User: The target is a Pseudomonadota glyoxalase/fosfomycin resistance/dioxygenase domain-containing protein: MMTLPDELHHVGVAVPLAIPVLISTDIARASETYASKGFSVVNAAHNYLILRRRTVELHMSSVTHIPEPHCVSAYIRVSDVDDWHAAFKNGRAKRLSTVEDKPWGMREFHFIDDDGNLLNIGQMLPSHIAFDA

The starting binder is an antibody Fv: VH: EVQLVQSGAEVKKPGESLKISCKGSGYFFIRYDIGWVRQMPGKGLEWMGIIHPYDSDTRYSPSFQGQVTISADKSITTAYLQWSSLKASDTAMYYCARLTPLFNFPYWGQGTLVTVSS VL: DIVMTQTPLSSPVTLGQPASISCRSSQSLQEGNEYASLSWLQQRPGQPPRLLIYDADNRYSGVPDRFSGSGAGTDFTLKISRVEAEDVGVYYCMQTYKEPFTFGGGTKVEIK

Backbone model:
Amino acid sequence: MMTLPDELHHVGVAVPLAIPVLISTDIARASETYASKGFSVVNAAHNYLILRRRTVELHMSSVTHIPEPHCVSAYIRVSDVDDWHAAFKNGRAKRLSTVEDKPWGMREFHFIDDDGNLLNIGQMLPSHIAFDA
Amino acid sequence: EVQLVQSGAEVKKPGESLKISCKGSGYFFIRYDIGWVRQMPGKGLEWMGIIHPYDSDTRYSPSFQGQVTISADKSITTAYLQWSSLKASDTAMYYCARLTPLFNFPYWGQGTLVTVSS
Amino acid sequence: DIVMTQTPLSSPVTLGQPASISCRSSQSLQEGNEYASLSWLQQRPGQPPRLLIYDADNRYSGVPDRFSGSGAGTDFTLKISRVEAEDVGVYYCMQTYKEPFTFGGGTKVEIK
Repeated sequence: MMTLPDELHHVGVAVPLAIPVLISTDIARASETYASKGFSVVNAAHNYLILRRRTVELHMSSVTHIPEPHCVSAYIRVSDVDDWHAAFKNGRAKRLSTVEDKPWGMREFHFIDDDGNLLNIGQMLPSHIAFDA
Repeated sequence: EVQLVQSGAEVKKPGESLKISCKGSGYFFIRYDIGWVRQMPGKGLEWMGIIHPYDSDTRYSPSFQGQVTISADKSITTAYLQWSSLKASDTAMYYCARLTPLFNFPYWGQGTLVTVSS
Repeated sequence: DIVMTQTPLSSPVTLGQPASISCRSSQSLQEGNEYASLSWLQQRPGQPPRLLIYDADNRYSGVPDRFSGSGAGTDFTLKISRVEAEDVGVYYCMQTYKEPFTFGGGTKVEIK
């Protein structure tokens, strides 16, 4: 098991990571949406949101219009996909799939937010599941 | 520009099958649901169901479950509404709509008039 | 199923005068502080429906500002501040809070 740094002293080199950047024409509404799904939301300078839930971080940039075709998406790997789905499920009807085990070794669901951003959220199935059998 | 173009009007007899189409353009077809809405002559609007072309998730109003089939072909960006055996009571205008992810209905097709008479 | 009740059924209006249409749902269309899942549609004679208002009070792009929506919970109102000839048609409220999605019975706006 890989131990994350305490942010203090144990690692001499920062661990690289990629952070998905979503887009929105209404960051105030987007902030409320993601807060309702269990994210902490910080509006940084220049109307740029930082969204965090558990160990996952997403950013959101303000735009004047949503481009067509809208292709912004992210795959978010989590350790607790059913808990994530429960956090996304509450409230009004929305484009949210059921959680399913997929042939590519993931238990996952997808969500499309008000701005058309697509999030795939998945948990690796146990390594003994035979996709290469 | 988002456009939904529906197939032309149909005149049918009871018991015949029918498949009408709704071709979407100007947007990422698999990103948004297509909904179907019925309007019987002189009547209001009725939601029939939706399909999400990304994974073909299809949901029906209970009033239409088992009465129609909603489907999509993402290779030609087209959604379909079909009956295996039409009834005279299926005479109506049928609209498709492209939905937002919160299921608002901002874009509508021009409608397909289906007339079923013996 | 959520029942949507519109009043009045018909609203004859003098040009330039206001119109007000009421929509009541059989249960709340919102949870907590979320926006209500209530839309207003306009259907002009011989035309498909057109979205006017979403989330109870948000005017859709290209809709004139004489149209406004208000309300929360179970009670919603569409107002036209000054009715024009092009506003003739049938107006529907629609809930998309819970499947099956349901419409009000419609309100016919006409010039008297």

Where does it sit?

Advisor: Its heavy chain covers the target loops around C71 and R95 and the strands carrying H110, I112 and L118, while its light chain faces target R29 and R92. All structures and binding outcomes here are computed, not measured. Numbering runs sequentially along each chain, and binder residues are marked heavy or light. Each step mutates the template, the best design so far.

User: Do heavy Y27→K and R31→Y together weaken or strengthen the grip?

Advisor: They are predicted to weaken it greatly. In the template, heavy Y27 only grazes target E68, but heavy R31 hydrogen-bonds to the backbone of target H70, V72 and G116 and rests against C71, I112 and L118. Tyrosine probably cannot reproduce those bonds, though the variant has no reliable pose and either mutation could be responsible.

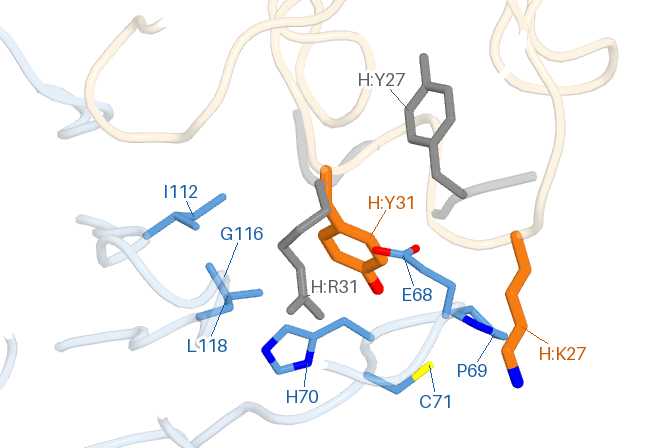
Heavy R31→Y and Y27→K overlaid on the template pose near target E68, H70 and C71, with old side chains gray, new ones orange and target residues blue. The close-ups each come from a single predicted structure, whose polar contacts are dashed; the text goes by what most predictions agree on, which may be fewer bonds.

User: Is heavy D55→S harmful or helpful to the complex?

Advisor: Very harmful, in the prediction. Heavy D55 only brushes target S97 and H110, yet the serine variant cannot be placed with confidence. Such faint contacts do not explain the loss.

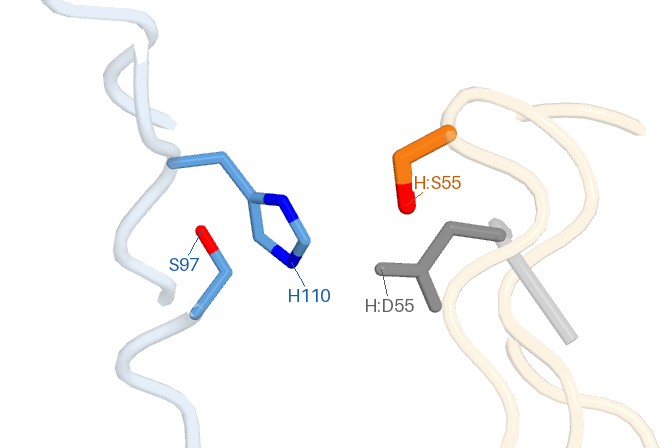
Heavy D55→S beside target S97 and H110.

User: Is the variant with heavy I50→A and N104→Y predicted to be the better binder?

Advisor: No, predicted far worse. Heavy I50 and N104 scarcely reach target R95 and R92, respectively, and the variant's placement is uncertain. Shrinking one side chain while enlarging another may disturb the antibody's own packing.

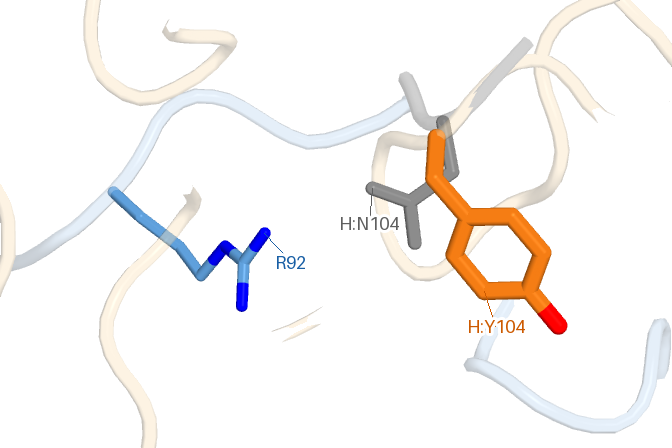
Heavy N104→Y overlaid on the template pose near target R92.

User: Do heavy Y27→P and R31→K loosen or tighten the hold?

Advisor: They loosen the predicted hold sharply, leaving no dependable pose. Lysine keeps the charge of heavy R31 but lacks the branched tip that suits bonding to several target backbone groups. Proline, replacing a tyrosine on the fringe of target E68, could also distort the antibody loop.

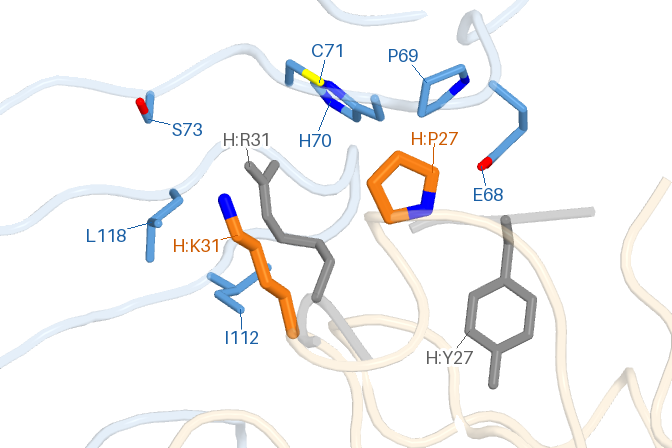
Heavy R31→K and Y27→P overlaid on the template pose near target E68, H70 and C71.

User: Do heavy F103→W and light Y35→L harm or help?

Advisor: They harm the modelled complex badly. Heavy F103 lies against target A93, K94 and R95, and light Y35 against target R29. Both rings offer flat faces to long basic side chains. Tryptophan may be too bulky or leucine a poor substitute, but there is no trustworthy pose to consult.

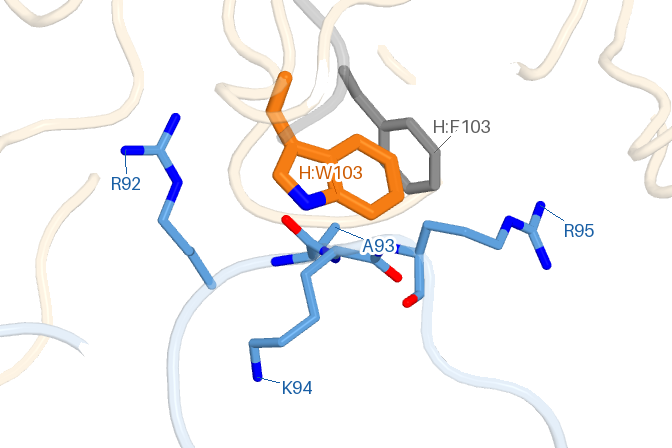
Heavy F103→W overlaid on the template pose along target R92 to R95.

User: Does pairing heavy R31→N with F103→Y give a better binder?

Advisor: No, it is predicted much worse, with its placement unresolved. Asparagine may be too short to reach the target backbone around H70, while tyrosine's hydroxyl may fit poorly along target A93 to R95. Neither effect is isolated, and the starting design remains the template.

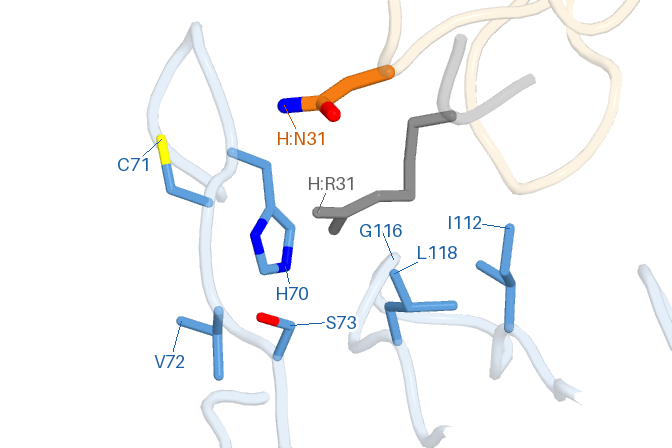
Heavy R31→N near target H70, C71, V72 and G116.

User: Does light S37→E weaken or strengthen the grip?

Advisor: It strengthens the predicted grip and enters the template. Serine's hydrogen bond to target R92 gives way to a salt bridge with target K94, suggesting that an acid suits this basic loop. Elsewhere, heavy F28 and R31 gain contact with target H70, and heavy R31 bonds to the target C71 backbone while leaving I112 and L118. Heavy P101 loses its backbone bond to target R95.

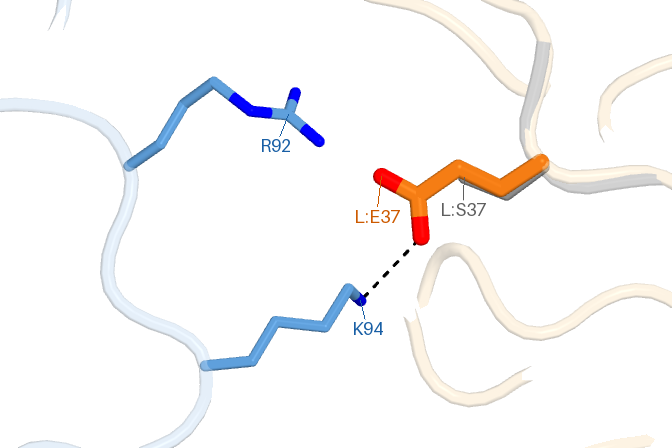
Light S37→E near target R92 and K94, with the old binder overlaid on the new pose.

User: Is heavy H52→L harmful or helpful?

Advisor: Helpful, as modelled, so it is carried forward. Histidine touches target R95 and hydrogen-bonds to target H110. Leucine keeps the first contact and adds target I112, a plausible hydrophobic match. Heavy D55 takes over the bond to target H110, and heavy R31 regains target L118, although some packing around target P69 and H70 is lost.

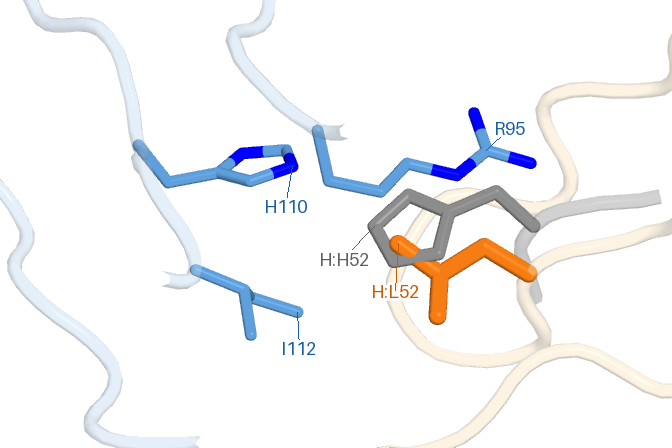
Heavy H52→L among target R95, H110 and I112.

User: Is the heavy D57→S variant predicted to bind better?

Advisor: No, predicted far worse. Aspartate holds target R95 through a salt bridge and a backbone hydrogen bond, whereas serine offers only hydrogen bonding. Heavy D55 also loses its bond to target H110. The negative charge appears to matter here.

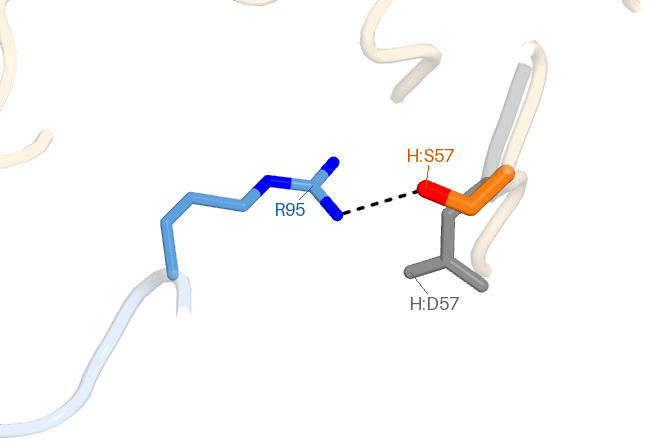
Heavy D57→S beside target R95.

User: Do heavy L52→I and Y54→L weaken or strengthen binding?

Advisor: They weaken predicted binding severely, and no convincing pose emerges. Heavy Y54 leans on target H110 and L118 and hydrogen-bonds to N120, a bond leucine's side chain cannot make. Isoleucine's different branching might also spoil the fit against target R95 and I112.

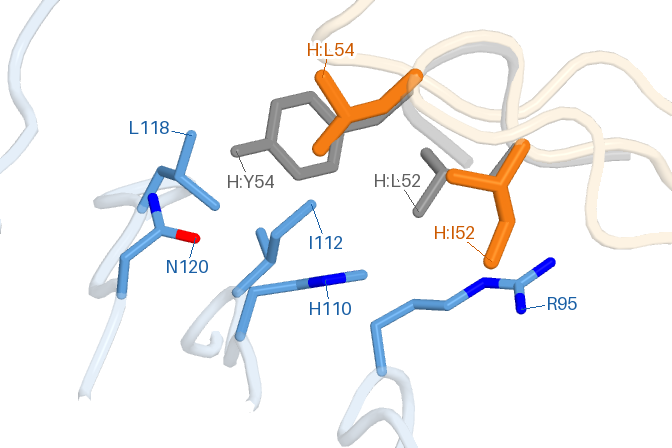
Heavy Y54→L and L52→I overlaid on the template pose near target R95, H110, I112, L118 and N120.

User: Are heavy Y32→R and I50→Q harmful or helpful together?

Advisor: Helpful in the prediction, and both join the template. Like the tyrosine, heavy R32 skims target I66, E68 and H70, now adding G116. Heavy Q50 gives up isoleucine's faint touch on target R95. A positive charge near target E68 may help, but the contacts explain little and neither mutation can take the credit alone.

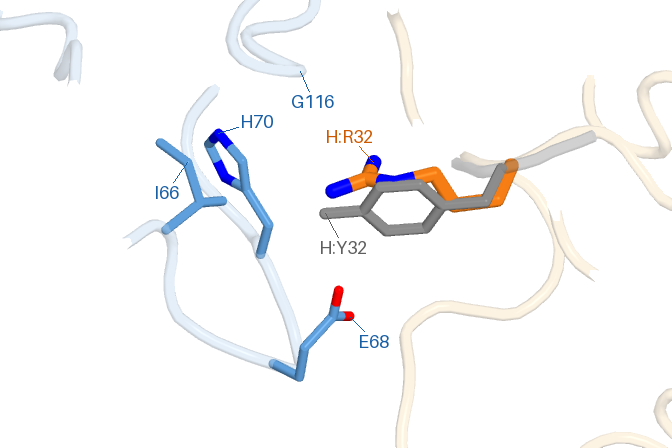
Heavy Y32→R near target I66, E68, H70 and G116.

User: Is heavy L52→E expected to make a better binder?

Advisor: No, it is expected to be far worse. Glutamate gains a salt bridge to target R95 and a hydrogen bond to H110, but drops leucine's contact with I112. Meanwhile heavy D55 loses its bond to target H110, and heavy D57 its backbone bond to target R95. The new acid seems to compete for partners already served.

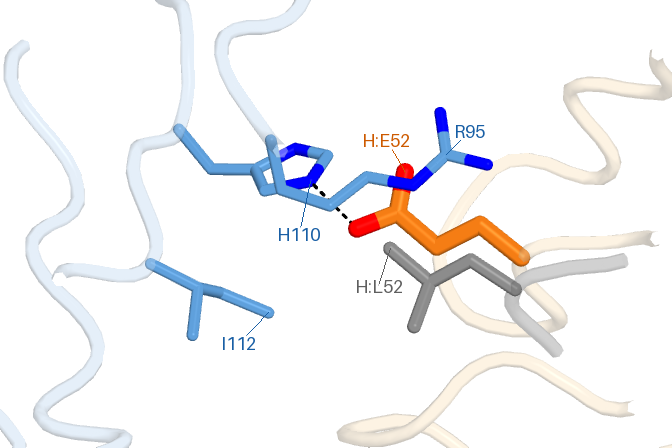
Heavy L52→E among target R95, H110 and I112.

User: Do heavy G26→D and Y27→K loosen or tighten the grip?

Advisor: They loosen the computed grip greatly. Both positions lose their glancing contact with target E68 and P69, while heavy F28 picks up target P69. These small shifts hardly explain the result, though loop shape might. Since heavy Y27 also changes in the first and fourth steps, those losses cannot simply be assigned to heavy R31.

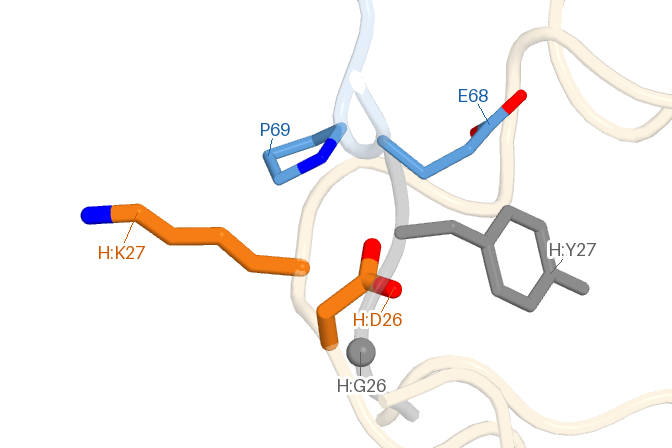
Heavy G26→D and Y27→K near target E68 and P69.

User: Does heavy R98→H harm or help the complex?

Advisor: It is predicted to do great harm. Arginine forms a salt bridge with target E68, while the shorter, mostly neutral histidine makes no lasting contact. Heavy R32 bridges to that glutamate instead, apparently without compensating, and heavy D57 loses its backbone bond to target R95.

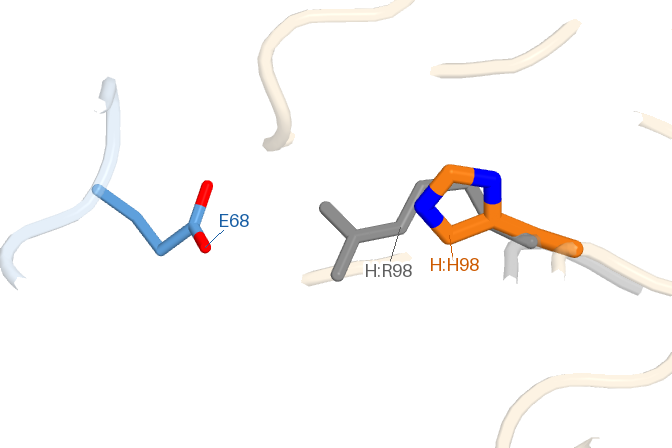
Heavy R98→H beside target E68.

User: Is the heavy F103→E variant the better binder?

Advisor: No, predicted worse. Phenylalanine lies across target K94 and R95. Glutamate keeps the K94 contact and adds a salt bridge there, but leaves target R95, which also loses its backbone bond with heavy D57. The ring's broad packing seems worth more than another charge pair.

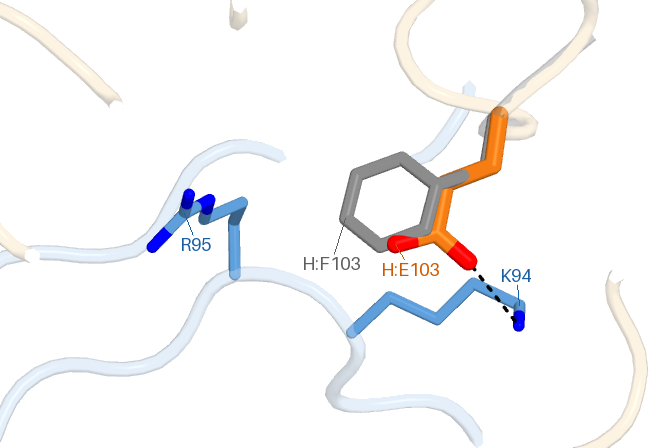
Heavy F103→E beside target K94 and R95.

User: Does heavy L102→R weaken or strengthen the grip?

Advisor: It strengthens the modelled grip and is kept. Leucine touches target R29 and D114, whereas arginine stays against D114 and forms a salt bridge with it. Light Y97 also gains packing and a backbone bond with target R92. These gains apparently outweigh placing a like charge near target R29, which loses its salt bridge to light D55.

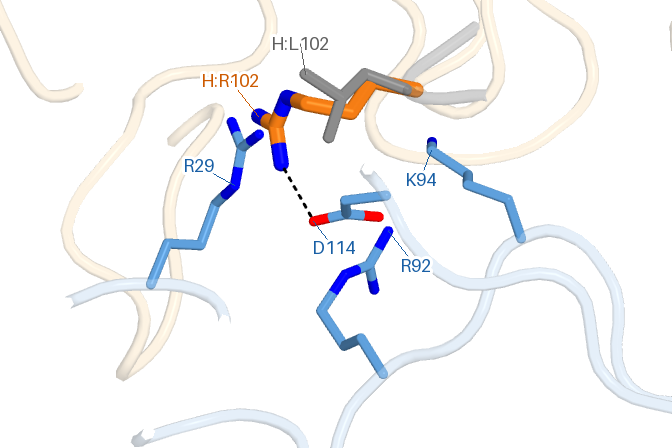
Heavy L102→R among target R29, R92, K94 and D114.

User: Which design ranks highest overall?

Advisor: The one combining light S37→E with heavy Y32→R, I50→Q, H52→L and L102→R. It is predicted to bind far better than the start, with a confidently modelled interface.

Its sequence is: VH: EVQLVQSGAEVKKPGESLKISCKGSGYFFIRRDIGWVRQMPGKGLEWMGQILPYDSDTRYSPSFQGQVTISADKSITTAYLQWSSLKASDTAMYYCARLTPRFNFPYWGQGTLVTVSS VL: DIVMTQTPLSSPVTLGQPASISCRSSQSLQEGNEYAELSWLQQRPGQPPRLLIYDADNRYSGVPDRFSGSGAGTDFTLKISRVEAEDVGVYYCMQTYKEPFTFGGGTKVEIK

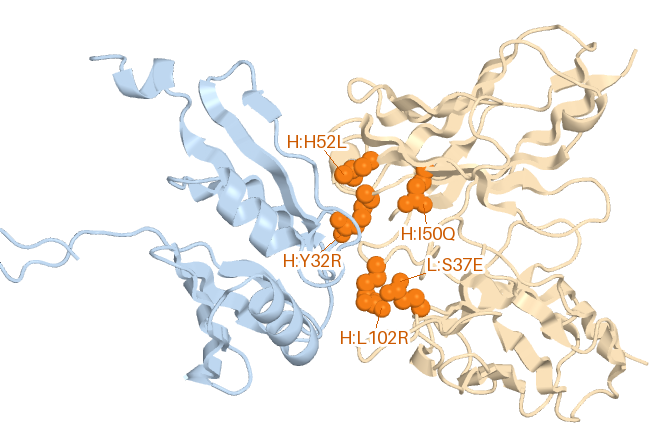
The final complex, with the target pale blue, the binder pale orange and side chains that differ from the start as orange spheres.

User: What does this target want from a binder?

Advisor: The predictions favor well-placed acids around its basic loop: light E37 for target R92 and K94, and heavy D33 and D57 for target R95. Target E68 and D114 suit arginines, heavy R98 and R102. Nonpolar packing is favored at heavy L52, against target R95 and I112, and at heavy F103, against target K94 and R95.

Heavy R31, bonded to the target backbone from H70 to V72, and heavy Y54, reaching target N120, also look worth keeping, though they are mutated only in pairs.

The predictions argue against removing the charge of heavy D57 or R98, replacing heavy L52 or F103 with an acid for an extra salt bridge, and assuming that faint contact makes a position free to change, as heavy D55 and the heavy G26 and Y27 pair illustrate.